# Side-chain recognition between a minibinder and a Lawsonibacter Hpt domain

The target is an Hpt domain-containing protein from Lawsonibacter.

Target sequence: MEQNRWDALQNAGIDLPDALRRMAGNTELLEKFLMRFPEDDNFGILGRALDGADWDTALIAVHTLKGISGNLGMGRLCQCCCRMVEQLRAGDTAGARASYNELAGVYRALCGALKGGV

Starting minibinder: SGEVQAKLVRAVELAMLILLNYFSPAEKYAQEAMDKLPELRESGASDEEKIEILDEIIEKLEEIIEKLEAQQ

Computed backbone of the complex, before any changes:
Amino acid sequence: MEQNRWDALQNAGIDLPDALRRMAGNTELLEKFLMRFPEDDNFGILGRALDGADWDTALIAVHTLKGISGNLGMGRLCQCCCRMVEQLRAGDTAGARASYNELAGVYRALCGALKGGV
Amino acid sequence: SGEVQAKLVRAVELAMLILLNYFSPAEKYAQEAMDKLPELRESGASDEEKIEILDEIIEKLEEIIEKLEAQQ
């Protein structure tokens, strides 16, 4: 990974040192999964599930996003996902829908940073 | 060693593939592996001990992936 790309991703809020440690110090592996992140459909599944009141599917999708974001150093997204997981487990479905806006904004900003760095 | 590093990379890759592509109870095992692998890499255990542990983790992760693919 080039230094310019590294700096841009850290400025976007990705804790690259932590993510690299989790990737066994392998930069190519880290890049592989960072580039796959925006192509994974769990965010799309989450949005559709919340719209359709499919709370079980929404919980699975956001729990998956929580796990992925945590391993890739995306701390803010991981925190948004944690909050929604807790809301859905507590039956606070209105809260989960309201929280979606911040989660979606954080997610889209990360995807923009990942795709914009060539 | 290079063999230990190669197996670490393989285990991380398998665990991440499970976490990215599958909705399953097996994600718990994959996340536990992701938490454990950096500690194993950094430990003072011998290469032989690390390889033995890594072989067990890799075998389980491959079994999980095979079962998930069979359900598709």

All structures and binding outcomes described here come from computer models of the complex, not from measurements.

## 1. V9Y+E13R

This pair of swaps in the binder's first helix is expected to reduce affinity, so the starting design remains the incumbent. V9 rests against target N26, and the larger tyrosine reaches A24 as well. E13 forms a salt bridge with target K32, whereas arginine keeps only the contact with L29 and brings a positive charge near the lysine. Binder Q5 also loses its hydrogen bond to the backbone of target A24. Charge reversal is a plausible cause, but its effect cannot be separated from that of the tyrosine.

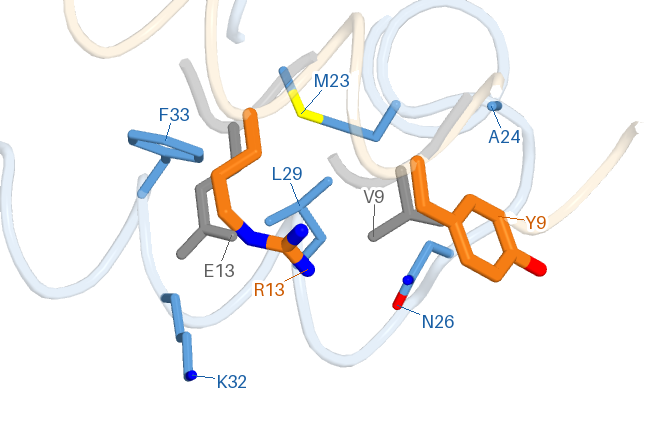
V9Y+E13R near target A24, N26, L29 and K32, with old side chains in gray, new ones in orange and target residues in blue. In every panel, a dashed line is a polar contact in that particular model; the text follows the consensus of the predictions, so the two can differ.

## 2. M16I

The swap is predicted to be neutral and is not carried forward. In the first helix, M16 lies against target M23, F33, N71 and L72, a largely hydrophobic patch. The shorter, branched isoleucine keeps M23 and F33 but falls short of the others, while binder L20 picks up target R36 and binder F23 picks up target H63. A nonpolar side chain that retains M23 and F33 appears sufficient here.

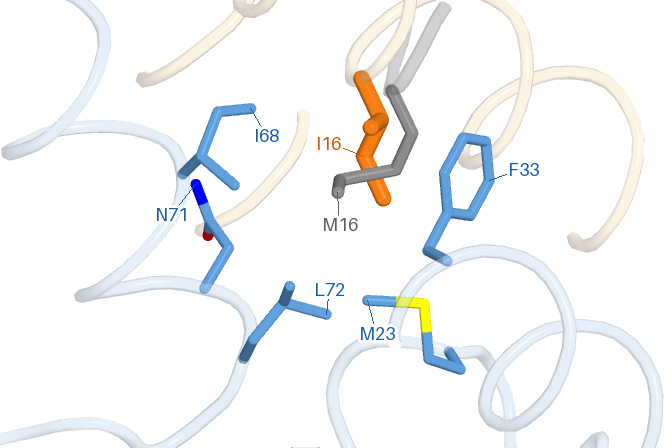
M16I beside target M23, F33, N71 and L72.

## 3. F23L

Predicted affinity is lower with leucine, and the incumbent stands. Binder F23 sits in the loop after the first helix, where its ring meets target N42, I45 and I60. Leucine retains only I60. Both side chains are hydrophobic, so the loss probably reflects size and shape: the broad ring spans a surface that leucine cannot cover.

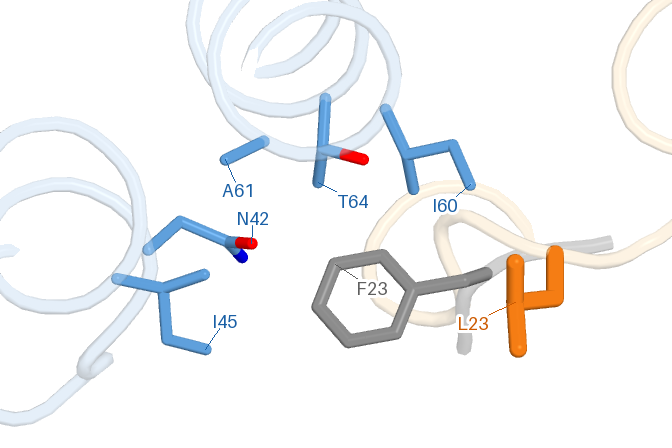
F23L with target N42, I45 and I60.

## 4. M16S

This variant underperforms in silico and is set aside. Of the methionine's partners on the target, serine keeps only F33, giving up M23, N71 and L72. The tolerated isoleucine also gave up N71 and L72, so the likely difference is the loss of M23 together with the placement of a small polar group in nonpolar surroundings.

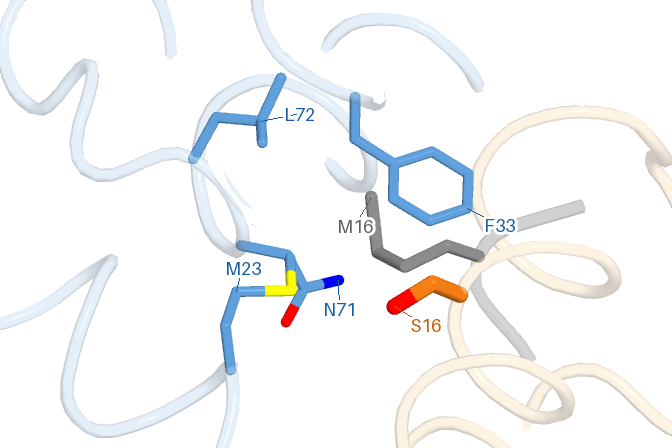
M16S among target M23, F33, N71 and L72.

## 5. E42D

Shortening this acidic side chain is predicted to be deleterious, and the glutamate stays. In the second helix, binder E42 lies along target R21 and forms a salt bridge with it. Aspartate has the same charge but is a methylene shorter, and it makes no stable contact with the target. The lost bridge is a tempting explanation, although aspartate is also less favorable in a helix, and this comparison cannot distinguish the two effects.

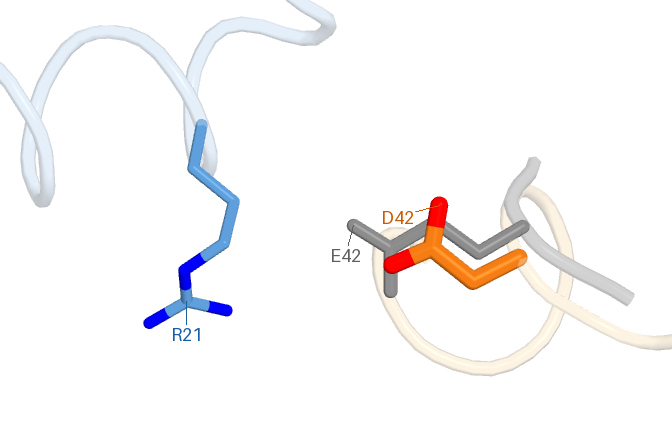
E42D opposite target R21.

## 6. L8K

The variant ranks far lower and is discarded. Binder L8, in the first helix, only grazes target A24, and the lysine does the same. The losses appear elsewhere: binder M16 leaves target L72, binder R41 no longer lies against A24, and binder E42 loses its bridge to target R21. Contacts at position 8 itself do not explain so large a drop. The leucine may support the packing of the binder's own helices, a role poorly suited to a charged residue.

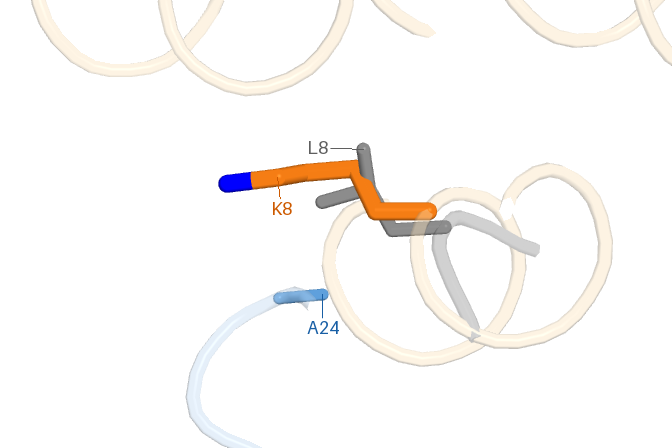
L8K next to target A24.

## 7. R41Q

Predicted affinity is essentially unchanged, and the incumbent is retained. From the second helix, binder R41 touches target A24 and donates a hydrogen bond to its backbone. Glutamine preserves the touch but not the bond. That bond seems to add little, as is common when water can satisfy the same polar groups.

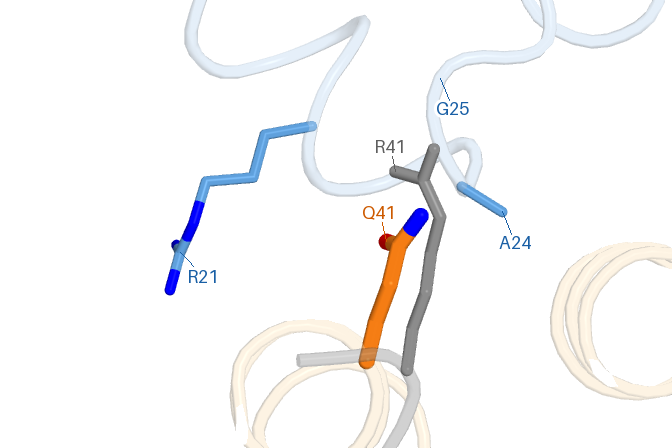
R41Q near target R21, A24 and G25.

## 8. E42A

Alanine ranks level with the incumbent and is not adopted. Like aspartate, it loses both the salt bridge and the side-chain contact with target R21, yet it carries no predicted penalty. The missing bridge alone therefore cannot account for the E42D result. One reading consistent with both variants is that glutamate and alanine suit a helix, whereas aspartate weakens it without gaining anything from the target.

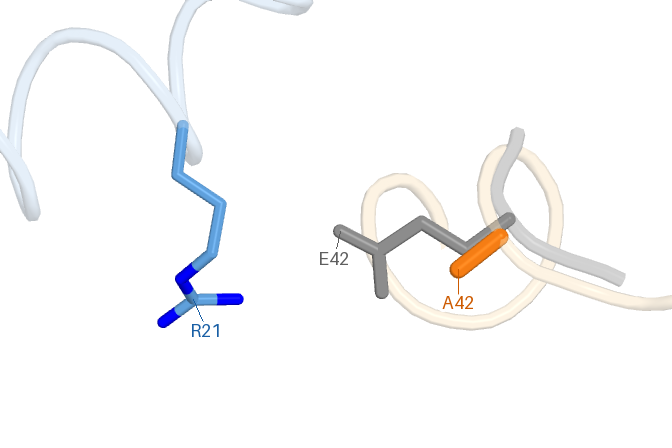
E42A across from target R21.

## 9. V9L+L20F

Together these swaps are expected to enhance affinity, and the variant becomes the incumbent. Both lie in the first helix. L9 meets target N26, just as valine did. Binder L20 touched target F33 and I68; phenylalanine keeps these and extends to R36, F37 and D40, while binder F23 gains target H63.

An aromatic ring is well suited to a site lined by other phenylalanines and the long side chain of an arginine. The broader contact makes L20F an attractive explanation, but leucine also favors a helix more than valine does, and neither swap is tested alone.

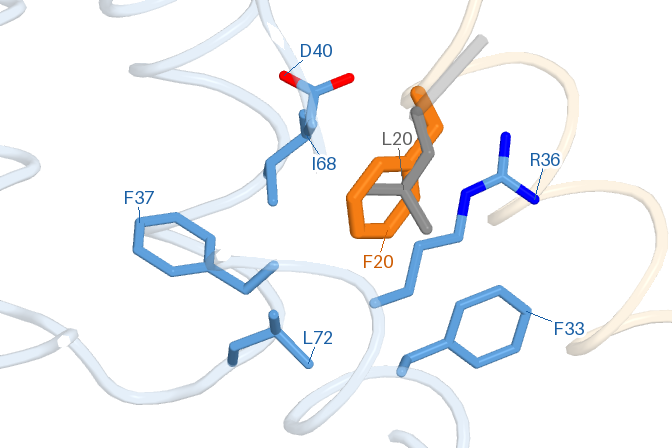
The L20F swap amid target F33, R36, F37, D40 and I68.

## 10. M16F

Against the new incumbent, this variant ranks lower, so methionine is kept. Phenylalanine preserves the contacts with target M23, F33, N71 and L72 and adds I68, but binder M34 loses its contact with target R22. The rigid ring may crowd the site and shift its neighbors. Taken with the isoleucine and serine variants, this suggests that position 16 suits a medium-sized aliphatic residue, and that touching more of the target need not improve the fit.

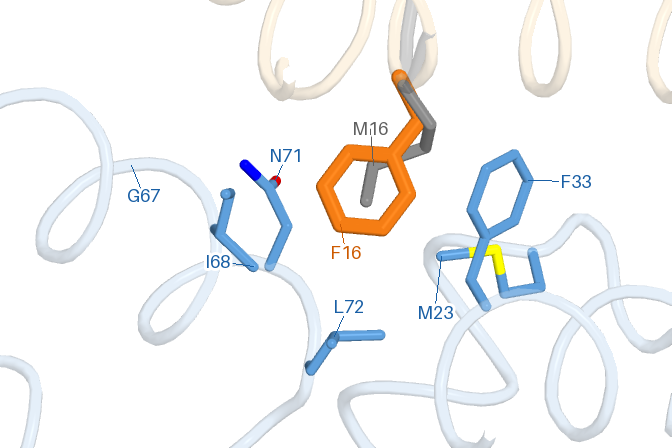
M16F surrounded by target M23, F33, I68, N71 and L72.

## 11. M34V

Predicted affinity is much lower, and the swap is dropped. Binder M34 extends from the second helix to lie against target R22 and N71. Valine still meets R22 but cannot reach N71. The penalty is large for so modest a change in contacts. It may reflect a gap left by the shorter side chain, compounded by valine's weaker preference for helices.

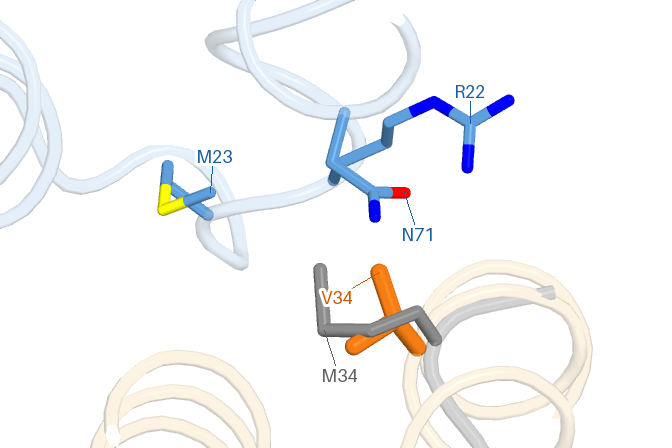
M34V with target R22, M23 and N71.

## 12. L19I

The isomer is predicted to be neutral, leaving the incumbent in place. Binder L19, late in the first helix, makes only glancing contact with target T64, I68 and N71. Isoleucine settles more closely against G67 and I68. Rearranging the same nonpolar bulk thus alters the contacts without any clear predicted benefit.

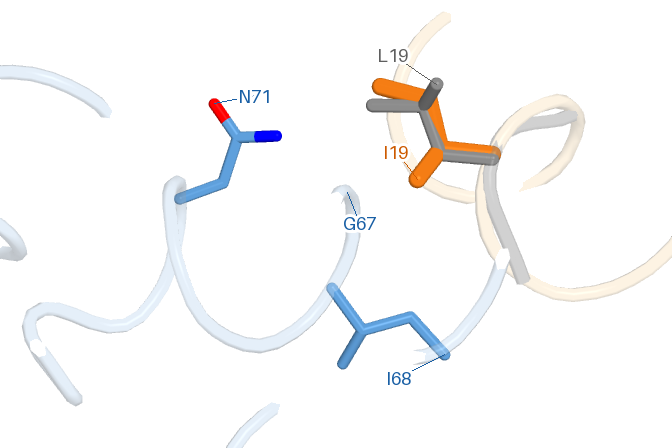
L19I facing target G67, I68 and N71.

## 13. L19M

Methionine outperforms leucine in silico, and this variant takes over as the incumbent. The new side chain makes firm contact with target I68, and its neighbors adjust. Binder F20 gains a backbone hydrogen bond with target R36, and binder F23 trades target H63 for I45 and T57.

Isoleucine also reached I68, so that contact alone is unlikely to explain the gain. The unbranched, flexible methionine may fill the space while letting the end of the helix and the following loop seat more favorably.

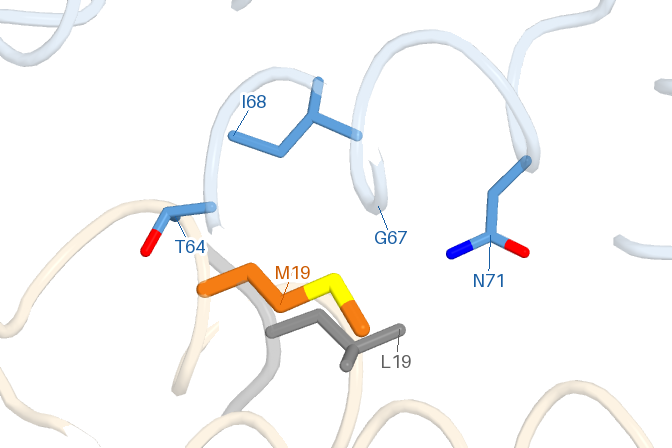
L19M alongside target T64, G67, I68 and N71.

## 14. E27Y

This swap is predicted to be beneficial and is carried forward in a new incumbent. Binder E27, early in the second helix, touches target H63 and forms a hydrogen bond with it. Tyrosine keeps both interactions and spreads across I60 and T64 as well. Binder M19 also gains T64, while binder E42 lies less closely along target R21.

The advantage probably comes from tyrosine's dual character: it can still serve as a polar partner for the histidine, while its ring covers adjacent nonpolar surface.

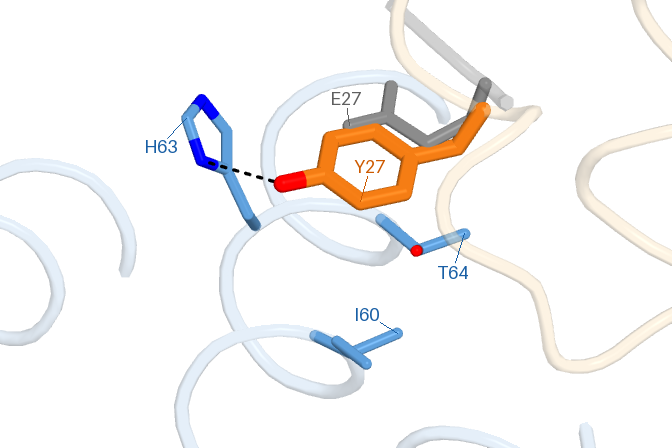
E27Y against target I60, H63 and T64.

## 15. F20M

The variant ranks about the same as the incumbent, which keeps its phenylalanine. Methionine maintains contact with target F33, R36, F37 and I68, but loses D40 and the backbone hydrogen bond to R36. Binder Q31 gains target G67. Aromaticity therefore seems unnecessary at position 20, where a long, flexible hydrophobic side chain can occupy much the same site.

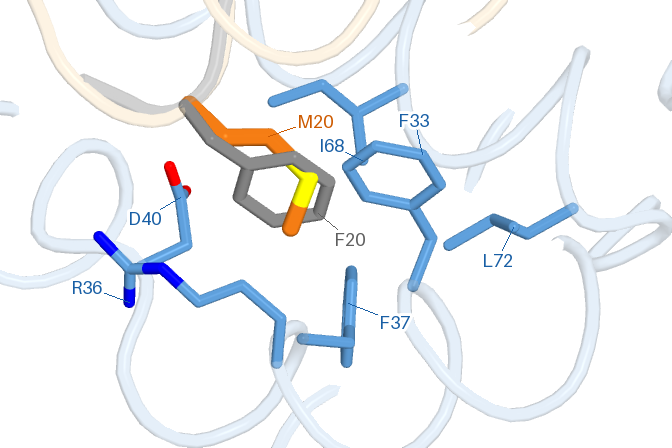
F20M with target F33, R36, F37, D40 and I68.

## 16. M19R

Arginine is expected to reduce affinity and is not retained. In the incumbent, M19 lies against target T64 and I68, and its backbone forms a hydrogen bond with target N42. Arginine gives these up and touches only G67. Binder F20 and N21 lose their hydrogen bonds to target R36, and binder F23 leaves I45.

New contacts from binder Y22 to target I45 and I60, and a salt bridge from binder D35 to target R22, apparently fail to compensate. Arginine is long and flexible like methionine, so its charged, bulky tip is the likely mismatch beside target I68.

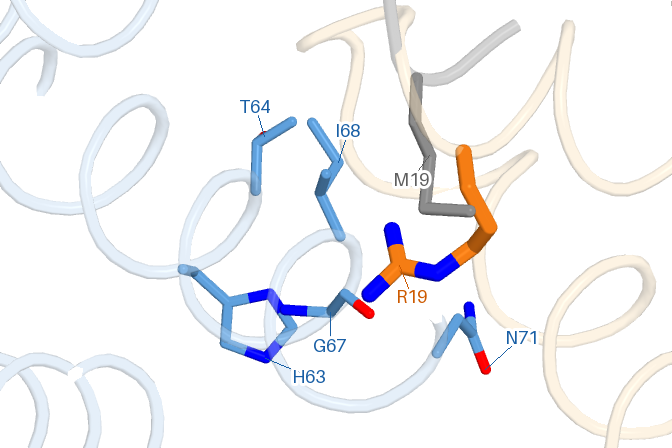
M19R near target T64, G67 and I68.

## The final design

The best design is the incumbent established by variant 14, which carries V9L+L19M+L20F+E27Y. It ranks far higher than the starting design, and its interface is modeled with confidence.

Final sequence: SGEVQAKLLRAVELAMLIMFNYFSPAYKYAQEAMDKLPELRESGASDEEKIEILDEIIEKLEEIIEKLEAQQ

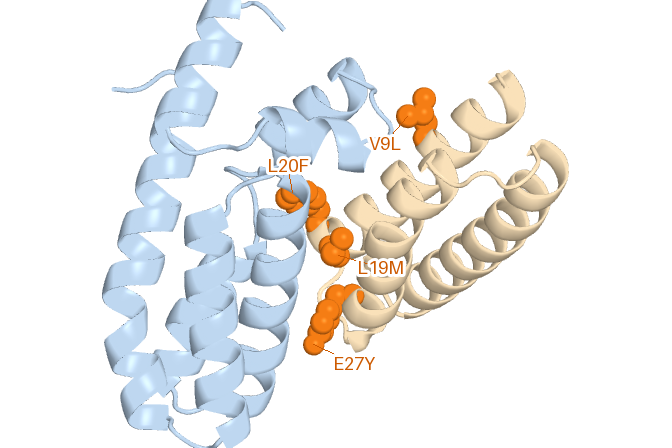
The whole final complex, with the target in pale blue, the binder in pale orange and the side chains that differ from the start as orange spheres.

## What the target asks of a binder

The predictions favor well-fitted hydrophobic side chains along the binder's first helix and the loop after it. Position 16 suits methionine or isoleucine against target M23 and F33. Position 19 does best with methionine beside target T64 and I68, and position 20 takes phenylalanine or methionine against target F33, R36, F37 and I68. In the loop, phenylalanine at position 23 covers the surface around target I45 and I60. Leucine at position 9 is favored only on the evidence of its pairing with L20F.

On the second helix, the models favor tyrosine at position 27, spanning target I60, H63 and T64, and methionine at position 34, reaching target R22 and N71. The polar bonds made by binder R41 and E42 each appear dispensable.

The predictions argue most strongly against lysine in place of L8, despite that residue's slight contact with the target, and against valine in place of M34. They also disfavor serine or phenylalanine at position 16, arginine at 19, leucine at 23, aspartate at 42 and the combination V9Y+E13R.